# Replacements in a minibinder against CalU12

The starting design was a 69-residue minibinder, modelled as two helices lying against CalU12, a protein from Mycobacterium.

Target sequence, possibly a single domain: MPPETAALPPVVDHQTWRAELDKLCEREKAATRELDAIAAQRRRLPMVELPDYTLIGADGPIRLVDVFDGRAQLIVYHHMWSDGAEWQCSGCTGFTSQFTRLEFLDRYDARFVVVTNGPIEEALAYKRKVGNRMDWYSSSQSPFAADMDAPPGGGFGVNVFLRDGGTVYRTWHTNGRGTEQLSHSSR

Starting binder: HSMEEFMEEMGEAFERMQEELIEAAEEAEDDDDDEDNRFRVIDLFIIFILRYMEFWELMEELMEEEEGG

This is the structural model for those sequences.
Amino acid sequence: MPPETAALPPVVDHQTWRAELDKLCEREKAATRELDAIAAQRRRLPMVELPDYTLIGADGPIRLVDVFDGRAQLIVYHHMWSDGAEWQCSGCTGFTSQFTRLEFLDRYDARFVVVTNGPIEEALAYKRKVGNRMDWYSSSQSPFAADMDAPPGGGFGVNVFLRDGGTVYRTWHTNGRGTEQLSHSSR
Amino acid sequence: HSMEEFMEEMGEAFERMQEELIEAAEEAEDDDDDEDNRFRVIDLFIIFILRYMEFWELMEELMEEEEGG
Repeated sequence: MPPETAALPPVVDHQTWRAELDKLCEREKAATRELDAIAAQRRRLPMVELPDYTLIGADGPIRLVDVFDGRAQLIVYHHMWSDGAEWQCSGCTGFTSQFTRLEFLDRYDARFVVVTNGPIEEALAYKRKVGNRMDWYSSSQSPFAADMDAPPGGGFGVNVFLRDGGTVYRTWHTNGRGTEQLSHSSR
Repeated sequence: HSMEEFMEEMGEAFERMQEELIEAAEEAEDDDDDEDNRFRVIDLFIIFILRYMEFWELMEELMEEEEGG
């Protein structure tokens, strides 16, 4: 007898269904506890003290510590850049251009900015062209992006930094892969 | 869906995700002191970034399936 099309899952009595549902619920609770543990681990993650870096902003050279603009934390999106291209990476452009409410970070002593390997004047022209509302800086004359695992010619990246007075620490990084939030260097 | 409708849907999804981030930050503010709130907001922002990257990866897979089969 030929097989029929794929069948629905088994139909069972209520007690059997409840038992199977309860098993799944316990797995869901365990997953929640694991996510909480990961968040706690992230808060305890050791930091790396950074040397002084200088980037280029709209008003000229600026030290990384001053990019914080007095905030305690800085989030940097490393925007990919292709020299001479009319349009830059669509993922980078789309993601960073869609933020409309970043001022909410002011209440939490944090700042979120774009850094790119493109020259500052070209970067600012591109920002205006695509209507990006974020503040942009250039690392074209600095080893910063390469040291932060977002080298020229490579992919994008996100780094988080903490400032304590005049000292900057690197606290977190991802390059966009779900399995690489804490272990990017193994790639 | 037309390309225009697709881009509109993506923009709407991002707007909802941004609102959820802001709301979560406000809820955390009600519970604790300023230092804990700052770390919690960074955790929320990290989660926001990771969720967006998963969403983007899914959209790329869908576009590849429609183009290449």

The binder's first helix ran along target residues F95 to Y108. Its second laid nonpolar side chains against the target's strands and nearby F95, with salt bridges at one end. All structures and outcomes here came from computation, and experiments might show something different.

Each variant made replacements in the parent sequence, the best binder up to that point, and was compared with it.

## F39Q and Y52M

With F39Q and Y52M in the second helix, the binder was predicted to bind worse. Q39 made a hydrogen bond to target Q73, which phenylalanine had only grazed, and M52 still met target F95. However, binder R38 lost its salt bridge to target D109. Neither replacement could be singled out, and both were dropped.

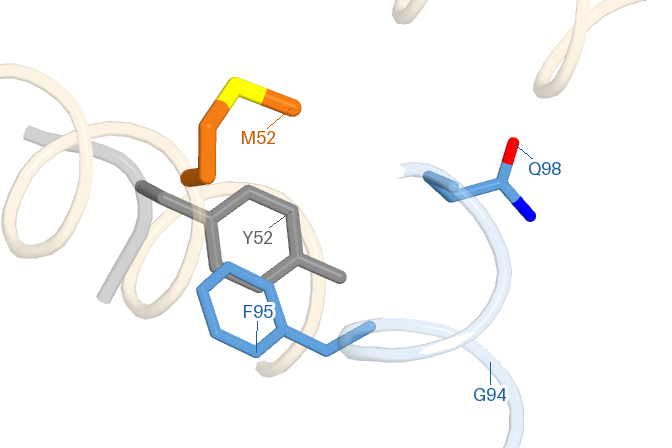
Y52M near target G94, F95 and Q98, with the old side chain gray, the new one orange and target residues blue. Here and below, any dashes link polar atoms that lie close in one sampled model; the text goes by what most predictions agree on, which may be fewer bonds.

## R38L and F45H

R38L and F45H, also in the second helix, made the modelled interaction far weaker. R38 had paired with target D109, and F45 had rested against target I75, F99 and F112. The variant could not be placed reliably, but removing a charge pair while putting a polar ring among hydrophobic neighbours was a plausible cause.

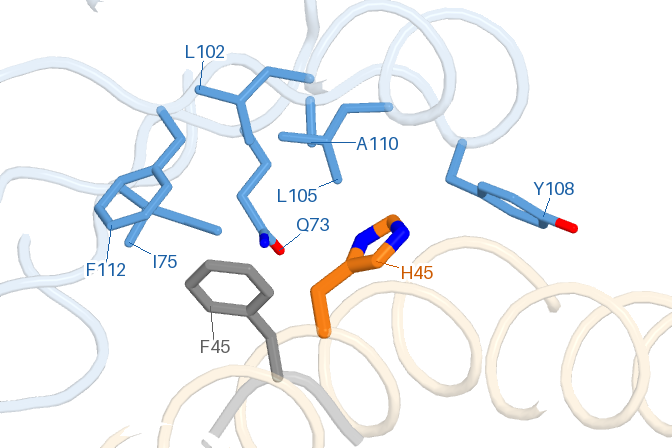
F45H among target I75, L102, L105 and F112.

## M53R

The variant carrying M53R, further along that helix, was predicted to bind worse. Methionine had touched target F156. Arginine kept that contact, reached G91 and F95, and hydrogen-bonded to Y77. Burying a charge among aromatic rings may have cost more than those contacts returned.

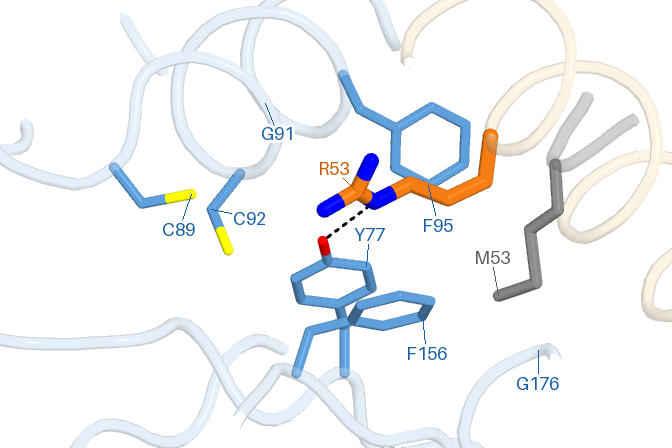
M53R beside target Y77, G91, F95 and F156.

## I42V

Shortening a second-helix side chain with I42V left the modelled interaction about the same. Valine kept isoleucine's contacts with target Q73 and I75 and added V160. The extra methyl group seemed dispensable, but with no clear gain the parent sequence stayed.

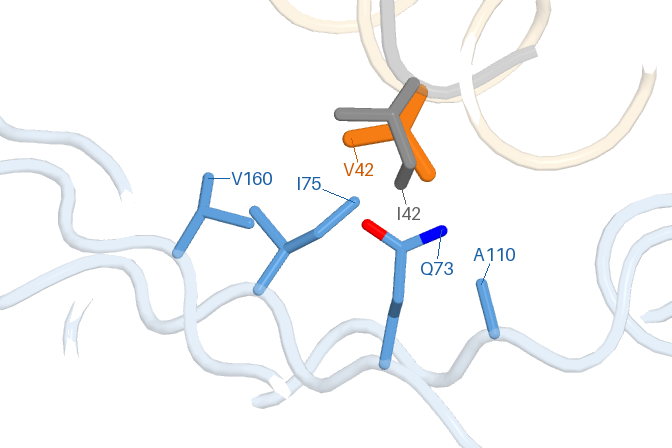
I42V facing target Q73, I75 and V160.

## I22S and F45I

Predicted binding became far worse with I22S and F45I, one in each helix. I22 had leaned on target R101 and F104, while F45 had covered target I75, F99 and F112. No dependable bound structure emerged. Both replacements shrank nonpolar side chains, perhaps loosening both helices at once.

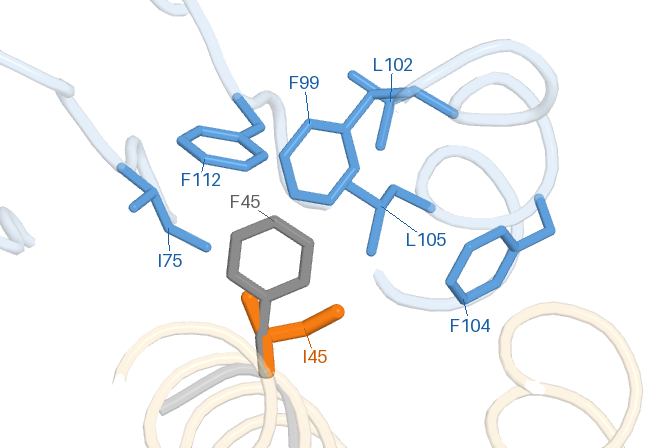
F45I near target I75, F99, F104 and F112.

## F14L and A25I

F14L and A25I, both in the first helix, gave a much weaker modelled interaction. F14 had sat against target F95, Q98 and F99, whereas leucine only brushed Q98. I25 kept alanine's contact with target Y108 and reached F104, which binder L21 no longer touched. Lost aromatic packing, crowding, or both could have been responsible.

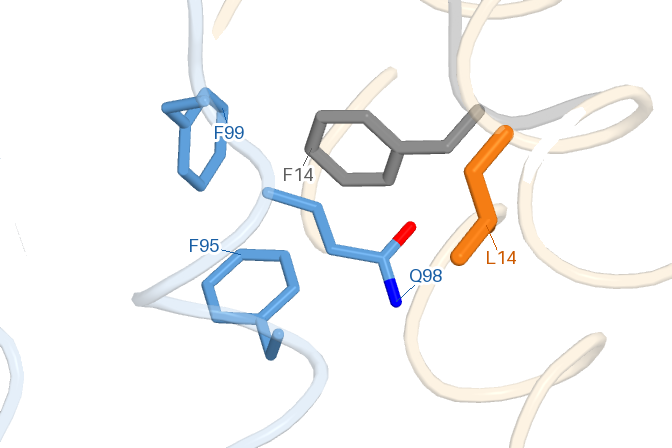
F14L beside target F95, Q98 and F99.

## I46T and L50R

A variant with I46T and L50R, a turn apart on the second helix, was predicted to bind worse. Both original residues had lain against target W172. Threonine kept that contact but lost target R42, and arginine merely skimmed W172 and T179. Binder R38 also left target D109. This patch probably preferred nonpolar partners.

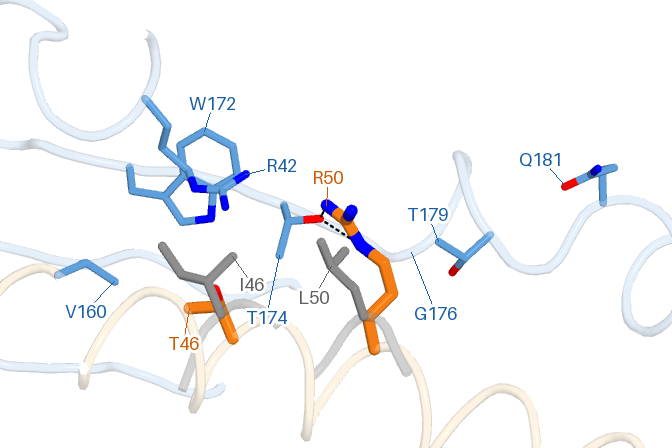
L50R and I46T around target R42, W172, T174 and T179.

## I42V and I46V

When I42V was combined with I46V in the second helix, the modelled interaction got stronger. V42 again added target V160, while V46 kept target W172 and exchanged R42 for V158. Binder I49, R51 and M53 reached target Y77, S183 and G91, respectively, although binder Q18 lost its hydrogen bonds.

Smaller nonpolar side chains may have let the helix settle against the strands. Since I42V alone had changed little, the gain seemed to need I46V, by itself or in partnership. This variant became the parent sequence.

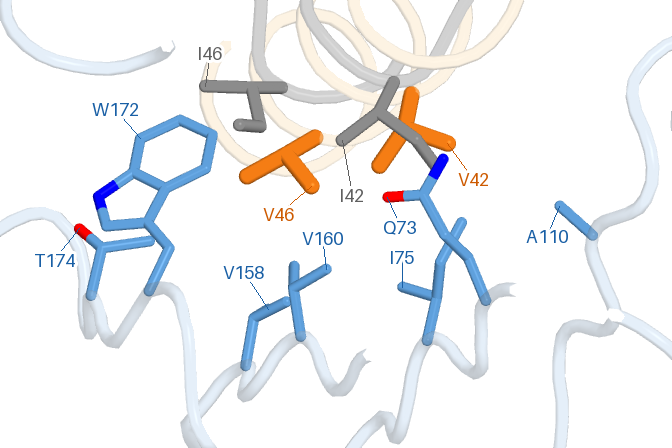
I42V and I46V against target I75, V158, V160 and W172.

## E29K and R38W

The binder was predicted to bind far worse after E29K, in the connecting loop, and R38W, in the second helix. Lysine still touched target Y108 but gave up glutamate's hydrogen bond to it and the salt bridge to R107. Tryptophan spread over target A72, Q73, Y108 and D109 without arginine's charge pairing. A new bridge from binder E26 to target R107 apparently could not compensate.

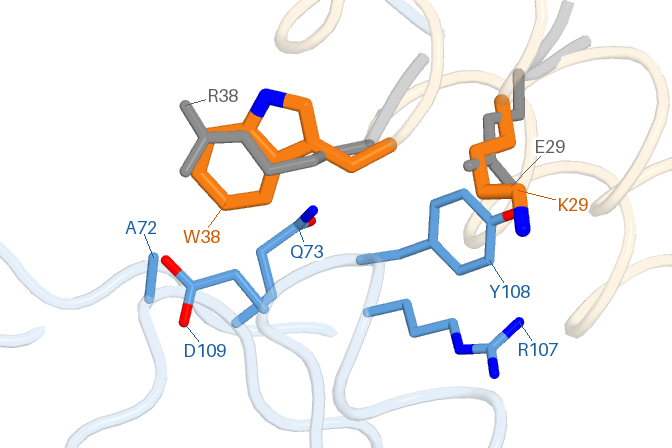
R38W and E29K near target Q73, R107, Y108 and D109.

## D43Q

With D43Q in the second helix, the design was predicted to bind better. Aspartate had formed salt bridges with target R42 and R43. Glutamine instead hydrogen-bonded to R42 and packed against both it and W172, while binder L50 gained target L182.

Why give up salt bridges? Exposed ones often contribute little, and a longer, neutral side chain may have better suited this border between charged and aromatic surface. D43Q joined the two valines in the parent sequence.

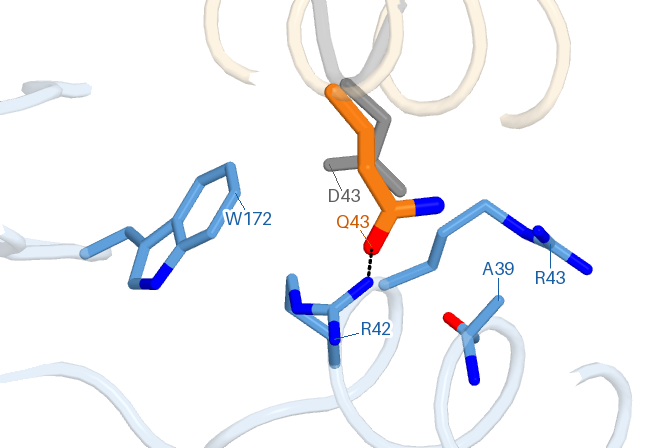
D43Q beside target R42, R43 and W172.

## Y52M

On its own, Y52M in the second helix weakened the modelled interaction. Tyrosine had rested on target F95 and, in this parent sequence, hydrogen-bonded to Q98. Methionine touched F95 and F99 but lost that bond, and binder F14 and F48 each lost an aromatic partner. The ring may have helped organize this cluster.

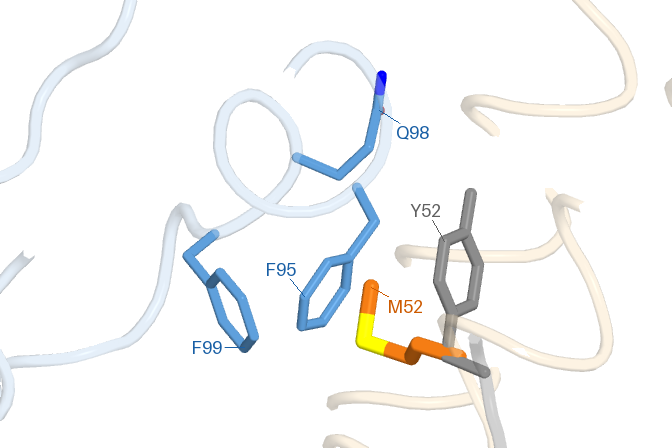
Y52M next to target F95, Q98 and F99.

## D34S

D34S, near the start of the second helix, made no appreciable difference to predicted binding. Neither side chain held a lasting contact with the target, which likely explained the tolerance. The parent sequence was kept.

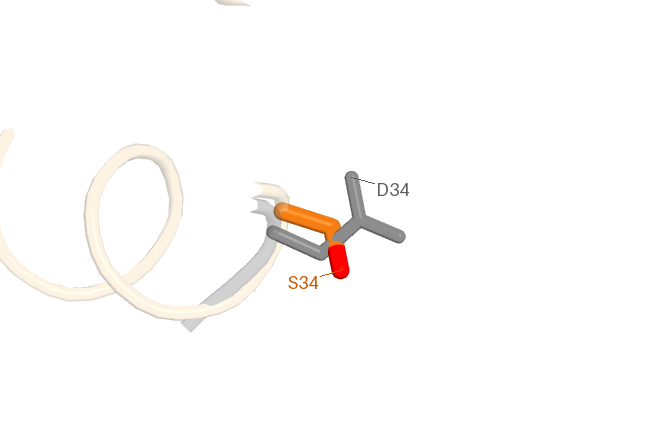
D34S, with no target residue close enough to be drawn.

## I22E and M53R

Pairing I22E in the first helix with M53R in the second made the modelled interaction far weaker. Glutamate kept isoleucine's contact with target F104 and gained a salt bridge to R101. Arginine added target Y77 to methionine's partners, now G91, F95 and F156. Meanwhile, binder A25, F45 and L50 lost packing. Both new charges lay against aromatic surface, probably at a cost.

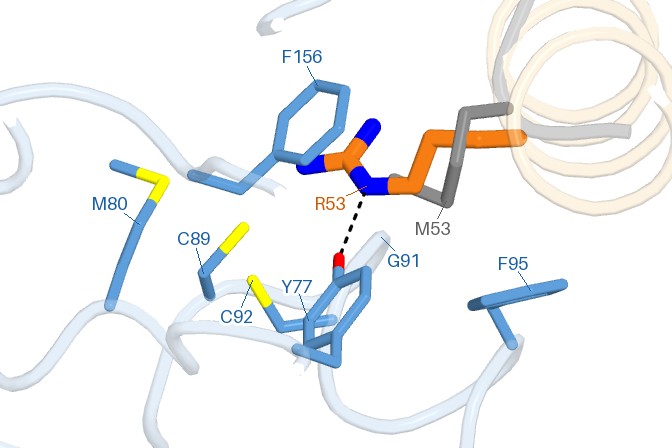
M53R among target Y77, G91, F95 and F156.

## A24E and M53R

With A24E in the first helix accompanying M53R, the variant was predicted to bind worse. Alanine had made no stable contact, and glutamate only just reached target S186 and R187. R53 again bonded to target Y77, while binder L50 lost target L182. The arginine was the likelier cause, given its earlier result.

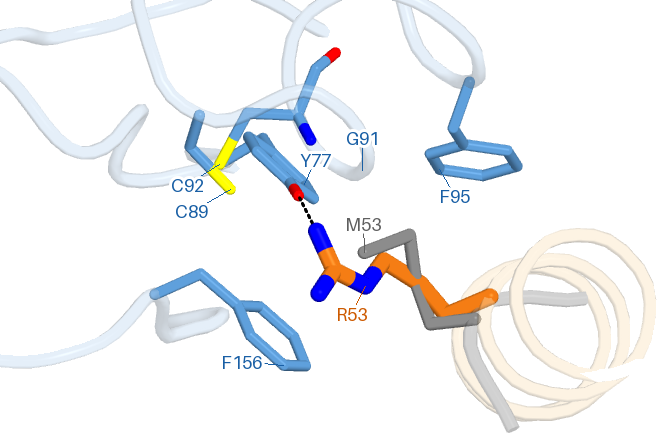
M53R near target Y77, C92, F95 and F156.

## M53R in the updated parent sequence

M53R alone again made the modelled interaction weaker. Despite arginine's bond to target Y77, binder F48 lost target F95, binder Y52 lost target Q98, and binder W56 lost target S90. The site appeared to prefer methionine. The drop was milder than with I22E present, suggesting that the glutamate had carried its own penalty.

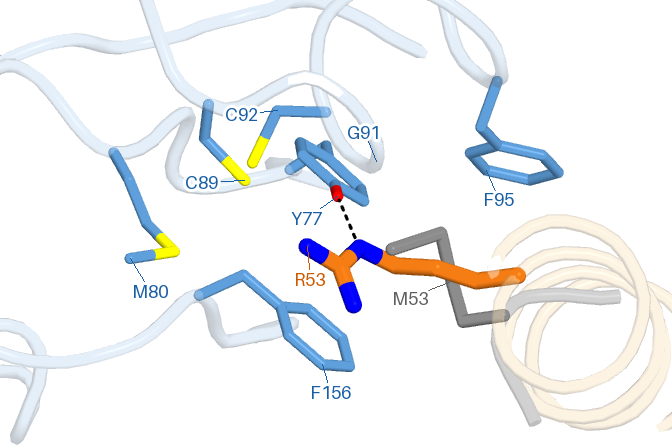
M53R facing target Y77, C89, G91 and F95.

## R38K

Predicted binding held roughly level with R38K in the second helix. Like arginine, lysine kept a backbone hydrogen bond to target Q73, packing against Y108 and the salt bridge to D109. Either positive side chain seemed adequate, and the parent sequence retained arginine.

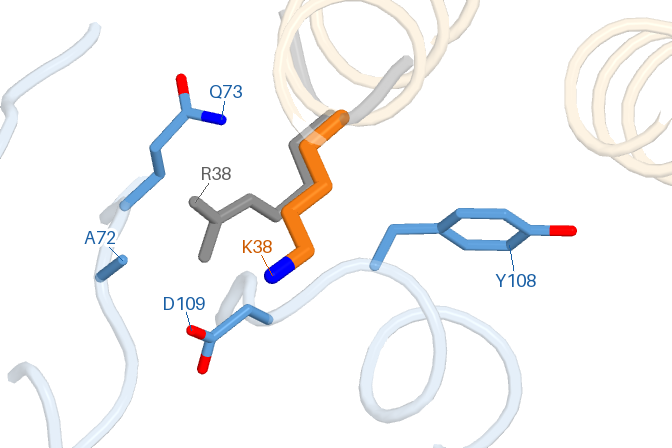
R38K beside target Q73, Y108 and D109.

## I49A

I49A, in the middle of the second helix, was predicted to bind far worse. Isoleucine had reached target Y77, F95, F112 and V158, but alanine touched only F95. Neighbouring binder F48 and L50 lost packing too. The replacement probably left a cavity at the heart of the interface.

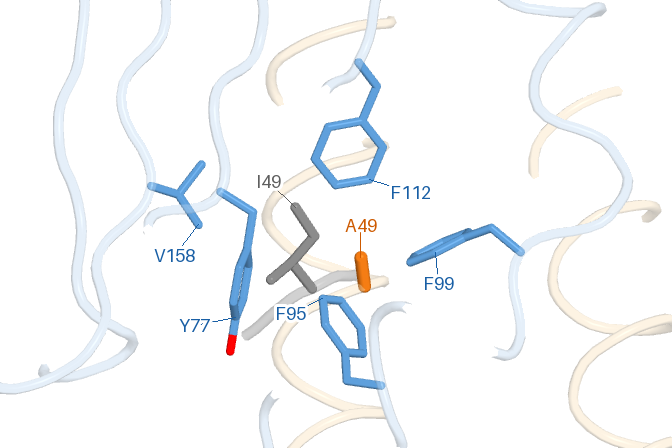
I49A among target Y77, F95, F112 and V158.

## R38K and E60M

Together, R38K and E60M, toward opposite ends of the second helix, gave a weaker modelled interaction. Lysine preserved arginine's contacts. Methionine lost glutamate's hydrogen bond to target S90 and found no lasting partner, while binder W56 left target G94. Because R38K alone had been neutral, E60M was the likely cause, and the parent sequence stayed.

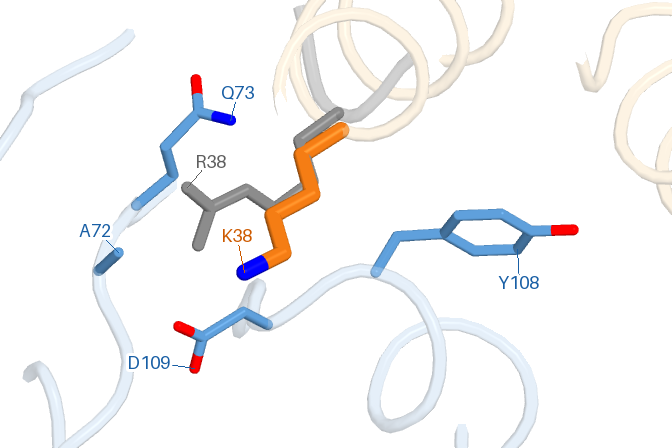
R38K near target A72, Q73, Y108 and D109.

## The final design

The best design overall carried I42V, D43Q and I46V, and was predicted to bind far better than the start.

Final binder: HSMEEFMEEMGEAFERMQEELIEAAEEAEDDDDDEDNRFRVVQLFVIFILRYMEFWELMEELMEEEEGG

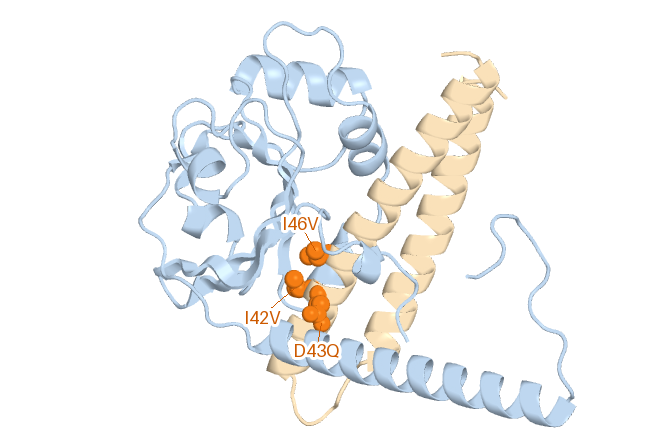
The final complex, with the target pale blue, the binder pale orange and side chains differing from the start as orange spheres.

## What CalU12 wants from a binder

The predictions favored a well-filled hydrophobic centre. The clearest single-replacement evidence supported isoleucine at binder position 49, against target Y77, F95, F112 and V158, with tyrosine at 52 and methionine at 53. Binder F14 and F45 also appeared important, although they were only replaced alongside other residues.

Against the target's strands, the models preferred small nonpolar valines at binder positions 42 and 46 together, and neutral glutamine at 43, between target R42 and W172.

At the edges, they favored keeping polar partners: arginine or lysine at binder position 38 for target D109, glutamate at 60 for target S90 and, less certainly, glutamate at 29 for target R107.

The predictions argued against hollowing out the centre or placing charges against aromatic surface, at binder position 53 and probably 22 and 50, even when the replacement brought a new hydrogen bond or salt bridge.